# Editing a nanobody against a fungal homeobox protein

The binder covers a helical surface of a homeobox domain-containing protein from Fungi incertae sedis, where leucine and isoleucine side chains lie among charged and polar ones. The binder is a 126-residue nanobody (VHH), numbered sequentially along its chain, as is the target. All structures and outcomes described here come from computation, not experiment.

Target sequence: RPKRKRITPDQLHILTELFQQTDTPNHDLREKIAKKLNMTNREVQVWFQNRRAKVNRLRLQQQQQQQ

Starting nanobody: EVQLVESGGGLVQAGDSLRLSCTASGRTITIINMAWFRQAPGKEREFVSVINLILGRTDYADSVRGRFSISADSAKNTVYLQMNSLKPEDTAVYYCAVPGTASLRLSRDLSDYAHWGQGTQVTVSS

Computed backbone of the complex, before any changes:
Amino acid sequence: RPKRKRITPDQLHILTELFQQTDTPNHDLREKIAKKLNMTNREVQVWFQNRRAKVNRLRLQQQQQQQ
Amino acid sequence: EVQLVESGGGLVQAGDSLRLSCTASGRTITIINMAWFRQAPGKEREFVSVINLILGRTDYADSVRGRFSISADSAKNTVYLQMNSLKPEDTAVYYCAVPGTASLRLSRDLSDYAHWGQGTQVTVSS
């Protein structure tokens, strides 16, 4: 049976709240987040990278809709 | 399934200092904020201080601001309360507490806290 690693609802909630405080955590903050959430620093970095990309796409969609 | 264990209480003289500690164990992944409350005999439990273990943000009750300092070791899920310039009015059982939900928001509201330690007695004689 395959194992799937997914961000749990608790992890997602915390990451989402952290993103509102900073969208590009430095290495030290990523390390604190990673240790607290039982993730690697790289997984945290990738999550923030993907979230920034999503927010940028949504912002551009809103600009086009307001035209 | 969060367990909280306080330590460091005792009997001291007015003007003395004490340092309390509290360590969380069990299901700690969602513990983002840790707080101290206190309850004097015949009084309601009141907020003392809270800290965010990731961001390091803090808040204090007005009655202790400038005298008490909260700090944490987030890797150990441990919070500390340094209590300086103690007054007889600080006499209370001090409780460590954790909110029921994972949040970055600091709360002074007793009803937001779901997990409590057994408490440690601090007695300040005049």
């Amino acid at each position: 049976r395959p194992k799937r690693k997914r961000i749990t609802p608790d992890q997602l909630h915390i990451l989402t709240e952290l993103f509102q405080q900073t969208d590009t955590p430095n290495h030290d903050l990523r390390e604190k987040i990673a240790k607290k959430l039982n993730m690697t620093n790289r997984e945290v970095q990738v999550w923030f990278q993907n979230r920034r990309a999503k927010v940028n796409r949504l912002r551009l969609q809103q600009q086009q809709q307001q035209q | 399934e969060v367990q909280l264990v306080e330590s460091g209480g005792g009997l001291v003289q007015a003007g003395d200092s004490l340092r309390l500690s509290c360590t969380a164990s069990g299901r700690t992944i969602t513990i983002i904020n840790m707080a101290w409350f206190r309850q004097a005999p015949g009084k309601e439990r009141e907020f003392v201080s809270v800290i965010n273990l990731i961001l390091g943000r803090t808040d204090y009750a007005d009655s202790v601001r400038g005298r008490f300092s909260i700090s944490a070791d987030s890797a150990k899920n441990t919070v500390y309360l340094q209590m300086n310039s103690l007054k007889p009015e600080d006499t209370a059982v001090y409780y460590c507490a954790v909110p029921g939900t994972a949040s970055l928001r600091l709360s002074r509201d007793l009803s937001d806290y779901a997990h409590w330690g057994q408490g440690t007695q601090v007695t300040v004689s005049s």

At the start, binder CDR1 meets target D10, I14, K36 and L37, CDR2 meets target L18 and K36, and CDR3 meets target H13, I14, E17 and L18. Each variant is made from and compared with the incumbent, the best design so far. All edits are in the binder.

## 1. T28S/T30I/L53V/R105L

T28S/T30I/L53V/R105L is predicted to weaken binding. In CDR1, S28 loses the backbone hydrogen bond that T28 makes to target K36, while I30 extends its packing from target D10 to Q11 and L37. V53 in CDR2 packs against target K36, and L105 in CDR3 gives up a marginal contact with target E17. The lost hydrogen bond may matter, but the four effects cannot be separated.

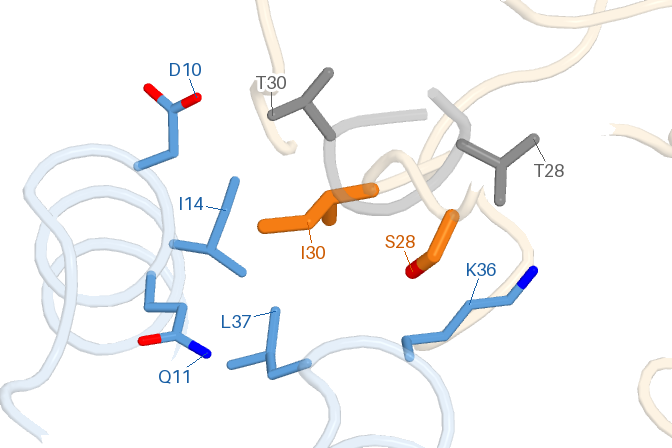
T30I and T28S near target D10, Q11, K36 and L37, with old side chains in gray, new ones in orange and target residues in blue. In every panel, a dashed line is a polar contact in that particular model; the description keeps to bonds found in a majority of the models.

## 2. I54T

I54T is expected to be a much weaker binder. In the incumbent, this CDR2 isoleucine packs against target L18 and K36; with threonine, no reliable binding arrangement emerges. A smaller, polar side chain probably cannot cover the leucine and the hydrocarbon stem of the lysine.

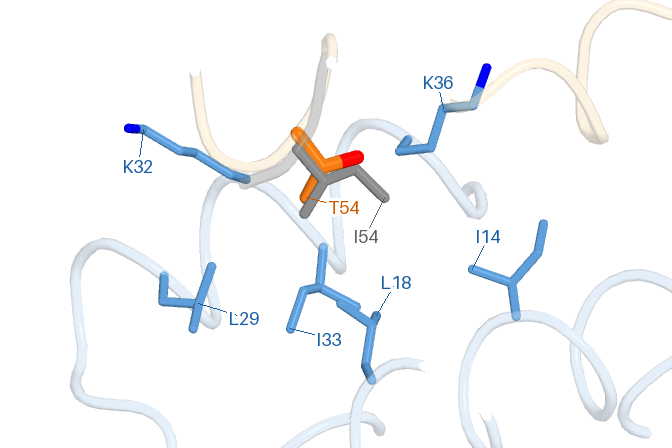
I54T with target L18, I33 and K36.

## 3. S103A

S103A is predicted to be neutral. The CDR3 serine only grazes target H13 and E17, and alanine makes no persistent contact. Neighboring A102 also loses its packing on target I14. The hydroxyl seems to contribute little in this version of the loop.

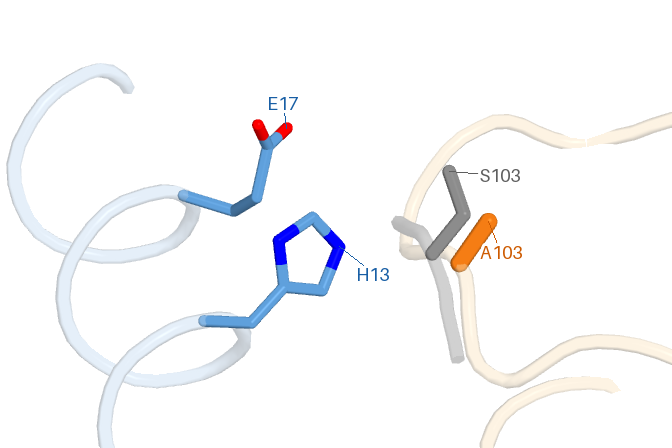
S103A beside target H13 and E17.

## 4. R105K

R105K leaves predicted binding essentially unchanged. Lysine keeps the positive charge but drops the arginine's faint contact with target E17, which apparently counts for little here. The starting design remains the incumbent.

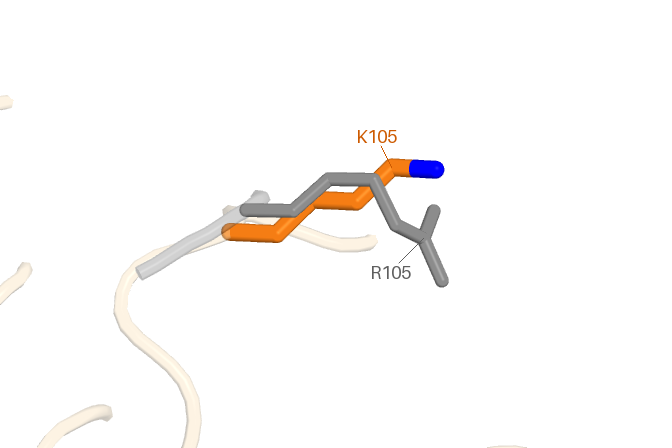
R105K, with no target residue near enough to be drawn.

## 5. T30I

T30I is predicted to be beneficial. Threonine lies against target D10, whereas isoleucine packs on target L37, a natural partner for a nonpolar side chain. Framework residue S74 also gains a backbone hydrogen bond to target K36. The loss in variant 1 therefore probably arises from the edits accompanying T30I there. This variant becomes the incumbent.

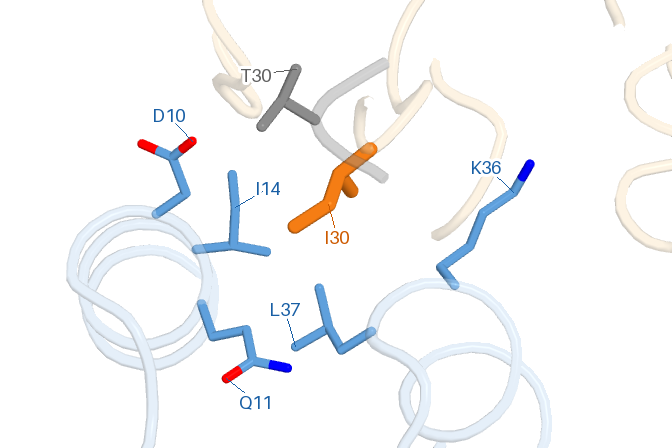
T30I among target D10, Q11, I14, K36 and L37.

## 6. A102P/L104I

A102P/L104I is expected to be a stronger binder. In CDR3, P102 keeps the alanine's packing on target I14 and adds target D10. I104 retains the backbone hydrogen bond to target E17 and the packing on E17 and L18, and also reaches target Q21.

Proline and a β-branched residue both restrict the backbone and may steady the loop, though neither can be credited alone. Both edits are carried forward. In this new incumbent, binder S103 hydrogen-bonds to target E17, and binder R105 forms a salt bridge with it.

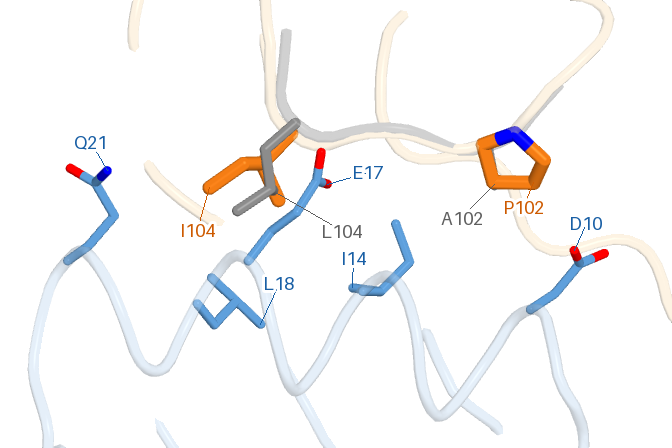
L104I and A102P with target D10, I14, E17, L18 and Q21.

## 7. P102V/S103R/I104L/R105S

P102V/S103R/I104L/R105S is inferior by the score. V102 touches the same target residues as proline, but L104 no longer reaches target Q21. R103 replaces the serine's hydrogen bond to target E17 with glancing contacts, and S105 abandons the salt bridge. Moving the arginine two places along the loop thus fails to preserve its pairing with the glutamate, one plausible source of the decline.

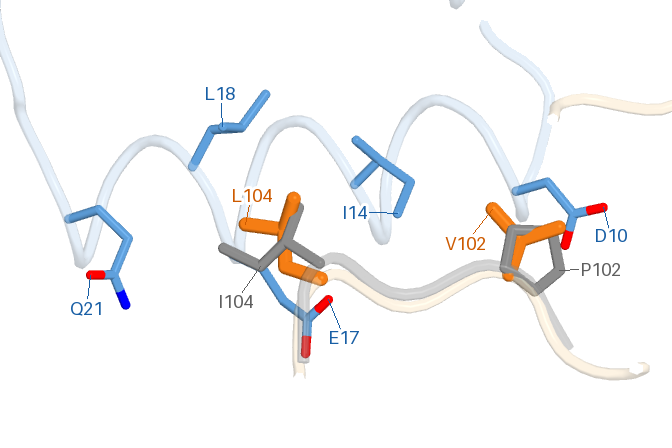
I104L and P102V with target D10, I14, E17, L18 and Q21.

## 8. L53Q/T101K

The predicted effect of L53Q/T101K is neutral. Q53 preserves the leucine's packing on target K36 and adds a hydrogen bond to it. K101 lies against target H13, where threonine has no lasting contact. These additions bring no net gain, perhaps because exposed polar groups interact about as well with water. The incumbent stands.

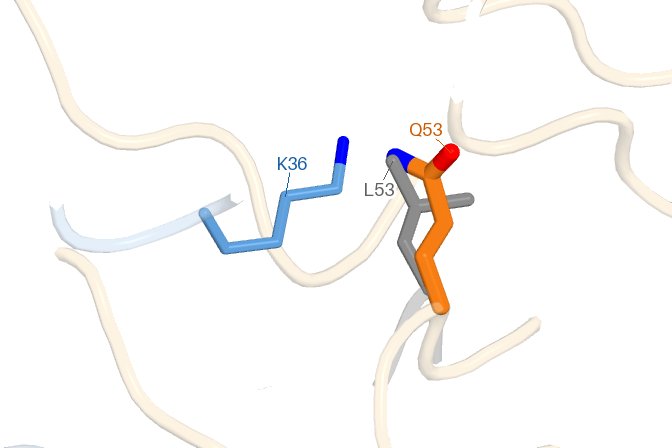
L53Q next to target K36.

## 9. L53Q/P102W

L53Q/P102W is predicted to be strongly deleterious. Q53 still packs on target K36. W102 keeps the contacts with target D10 and I14 and gains a backbone hydrogen bond to target H13, while binder I30 shifts from target Q11 toward I14. The contacts alone do not explain so large a loss. Since variant 8 tolerates Q53, the likelier cause is replacing a compact, rigid proline with bulky tryptophan.

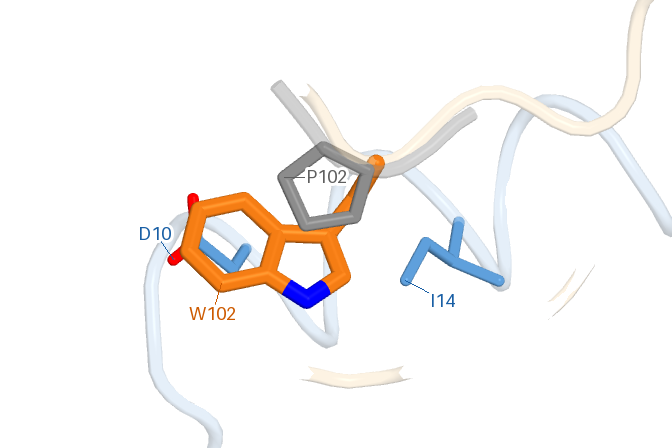
P102W against target D10 and I14.

## 10. I104Y

I104Y is predicted to weaken binding sharply. Isoleucine packs on target E17, L18 and Q21 and hydrogen-bonds to E17 through its backbone, whereas the tyrosine variant cannot be placed on the target with confidence. The site accommodates leucine or isoleucine, so the aromatic ring is probably too large or the wrong shape.

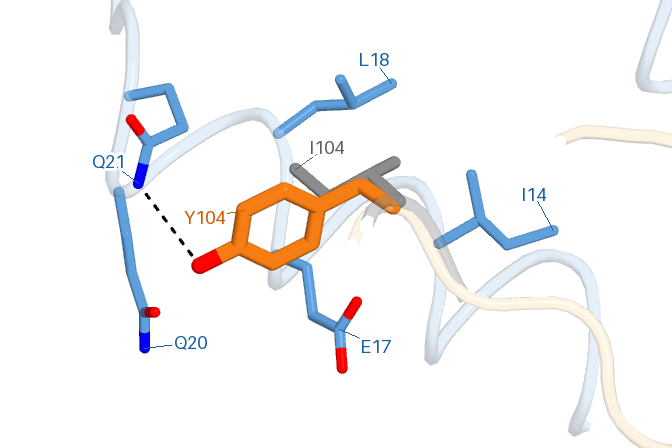
I104Y with target I14, E17, L18 and Q21.

## 11. L55Y/S103R/R105S/D109L

L55Y/S103R/R105S/D109L is far inferior by the score. In CDR2, Y55 extends the leucine's packing from target L18 to Q21 and L29, and hydrogen-bonds to Q21. Binder I104, however, loses target Q21, and R103 and S105 again forfeit the hydrogen bond and salt bridge to target E17. Position 109 has no stable contact before or after. Whatever tyrosine adds, the losses in CDR3 may outweigh it.

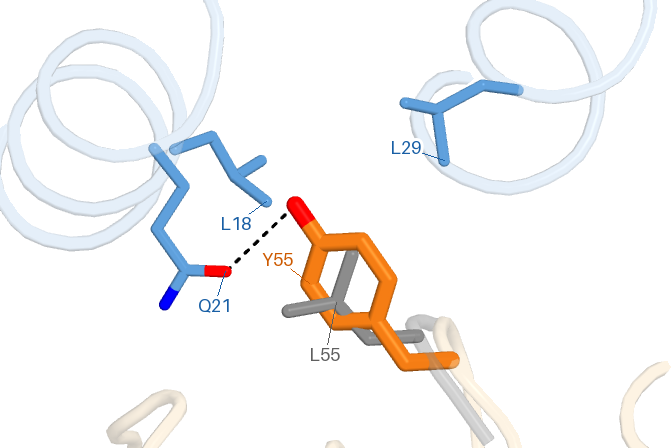
L55Y with target L18, Q21 and L29.

## 12. I31Y/I32Y/I54Q/R57Y

I31Y/I32Y/I54Q/R57Y is expected to bind far more weakly. No dependable complex is obtained. In the incumbent, I31 makes a backbone hydrogen bond to target K36, I32 packs on target I14, I54 packs on target L18 and K36, and R57 hydrogen-bonds to target Q21. A polar residue at binder position 54 echoes variant 2, but any of the three tyrosines could also disturb the fit.

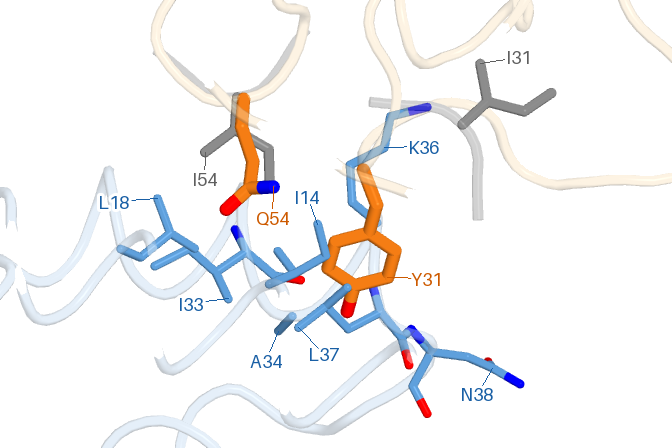
I54Q and I31Y near target I14, L18, K36 and L37, with the variant laid onto the earlier design's pose.

## 13. L53Q

L53Q alone is predicted to be neutral. As in variant 8, glutamine keeps the packing on target K36 and adds a hydrogen bond, yet offers no advantage over leucine, and the incumbent is retained. This result further implicates P102W in the decline of variant 9.

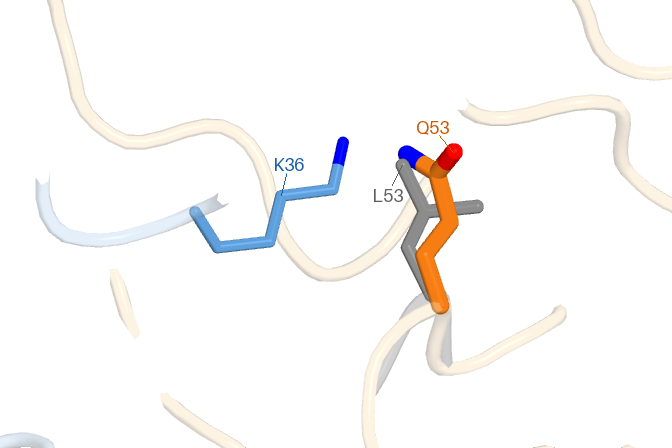
The single edit L53Q beside target K36.

## 14. I32K

I32K is predicted to be severely deleterious. The CDR1 isoleucine rests on target I14, and with lysine the model finds no convincing way to bind. The edit presumably puts a charge against a nonpolar surface, close to the like charge of target K36.

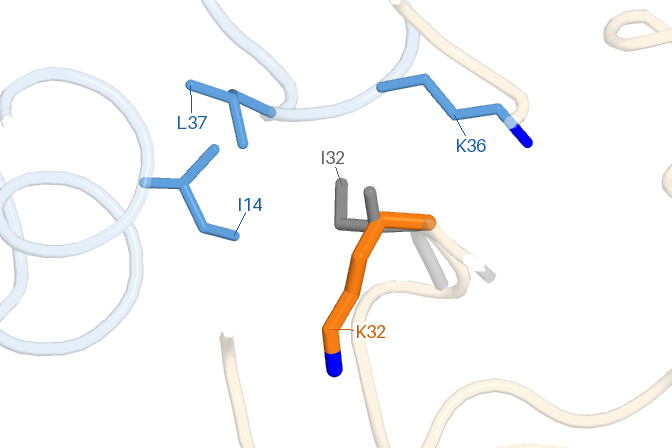
I32K with target I14, K36 and L37.

## 15. I32P/I54L/R57K/R105Q

I32P/I54L/R57K/R105Q is expected to be a weaker binder. P32 still packs on target I14, and K57 keeps the hydrogen bond to target Q21. L54 adds target K32 and I33 to L18 and K36, and binder L55 gains target Q21 and L29. However, Q105 loses the salt bridge to target E17, and binder I104 loses target Q21.

Nonpolar replacements at 32 and 54 preserve a modelled complex, unlike the polar ones. The broader CDR2 packing may simply not repay the CDR3 losses or the constraint of proline in CDR1.

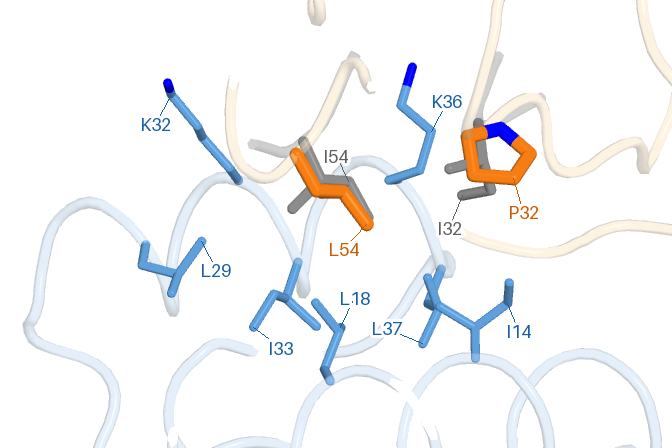
I54L and I32P with target I14, L18, K32, I33 and K36.

## 16. I31D/L53Q/D112S/A114G

I31D/L53Q/D112S/A114G is predicted to strengthen binding. Where I31 offers target K36 a backbone hydrogen bond, D31 forms a salt bridge, and Q53 continues to pack on the same lysine. CDR1 also rearranges: T28 hydrogen-bonds to the backbone of target K36, and I29 gains target D10 and Q11, while I30 releases target D10, Q11 and L37.

Positions 112 and 114 in CDR3 have no persistent target contact either way, and L53Q alone is neutral. The new charge pair is therefore the most plausible contributor, although I31D is never isolated. All four edits enter the incumbent.

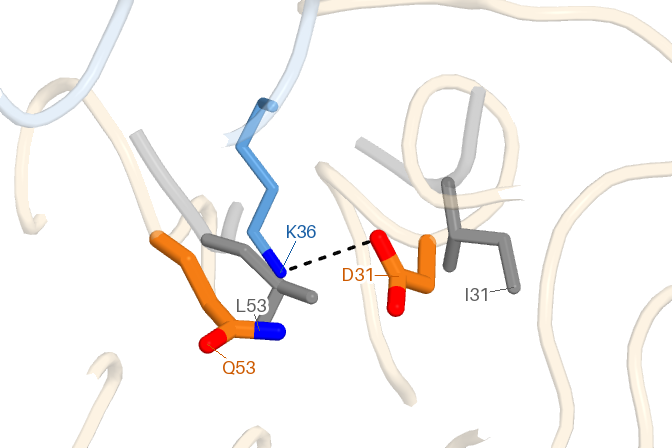
L53Q and I31D around target K36.

## 17. Q53E/L55I/R57Y/I104L

Q53E/L55I/R57Y/I104L is much inferior by the score. E53 adds a second salt bridge to target K36, and I55 still packs on target L18. Y57 loses the arginine's hydrogen bond to target Q21. L104 keeps target E17 and L18 and gains a backbone hydrogen bond to E17, but leaves target I14.

In CDR1, D31 gains a backbone hydrogen bond to target K36, while T28 and I29 both lose theirs to its backbone. The extra charge pair apparently cannot offset the losses, though no single edit can be blamed.

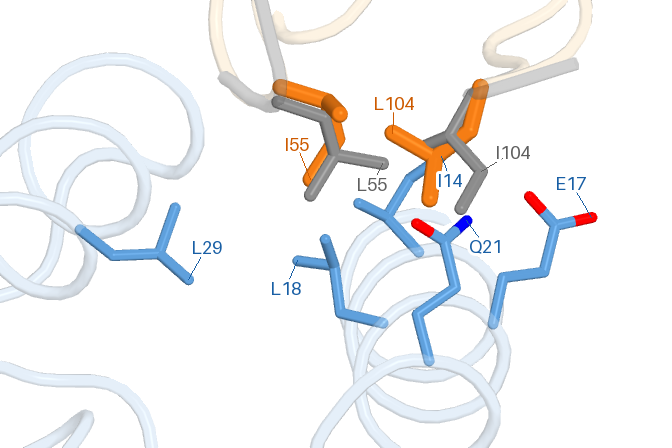
I104L and L55I with target I14, E17, L18, Q21 and L29.

## The best design and what the target favors

Variant 16 is the best design. It carries T30I/I31D/L53Q/A102P/L104I/D112S/A114G, has a confidently modelled interface and is predicted to bind much more strongly than the starting nanobody.

Final nanobody: EVQLVESGGGLVQAGDSLRLSCTASGRTIIDINMAWFRQAPGKEREFVSVINQILGRTDYADSVRGRFSISADSAKNTVYLQMNSLKPEDTAVYYCAVPGTPSIRLSRDLSSYGHWGQGTQVTVSS

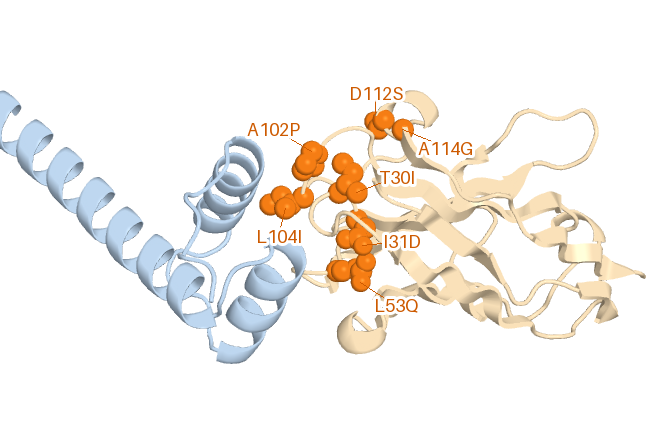
The whole final complex, with the target in pale blue, the binder in pale orange and side chains that differ from the start as orange spheres.

The predictions favor aliphatic side chains over the nonpolar patch formed by target I14, L18, I33 and L37. Binder I32, I54 and I104 are central, each being sensitive to a single edit, and binder I29 and L55 extend the coverage. Compact P102 suits target D10 and I14. Binder I30 is beneficial when introduced, although it later loses its contacts.

Around this patch, the favored design supplies complementary polar groups. Target K36 receives a salt bridge from binder D31, backbone hydrogen bonds from T28 and I29, and packing from position 53, where leucine and glutamine serve about equally. Binder R27 pairs with target D10, and binder R57 hydrogen-bonds to target Q21. Once P102 and I104 are present, every variant that replaces binder R105 fares worse, though always alongside other edits, and its salt bridge to target E17 is not among the final design's main contacts.

The predictions disfavor polar or charged residues at binder positions 32 and 54, and large aromatics at 102 and 104. They also caution against adding peripheral contacts at the expense of existing ones, since more contact need not mean stronger predicted binding.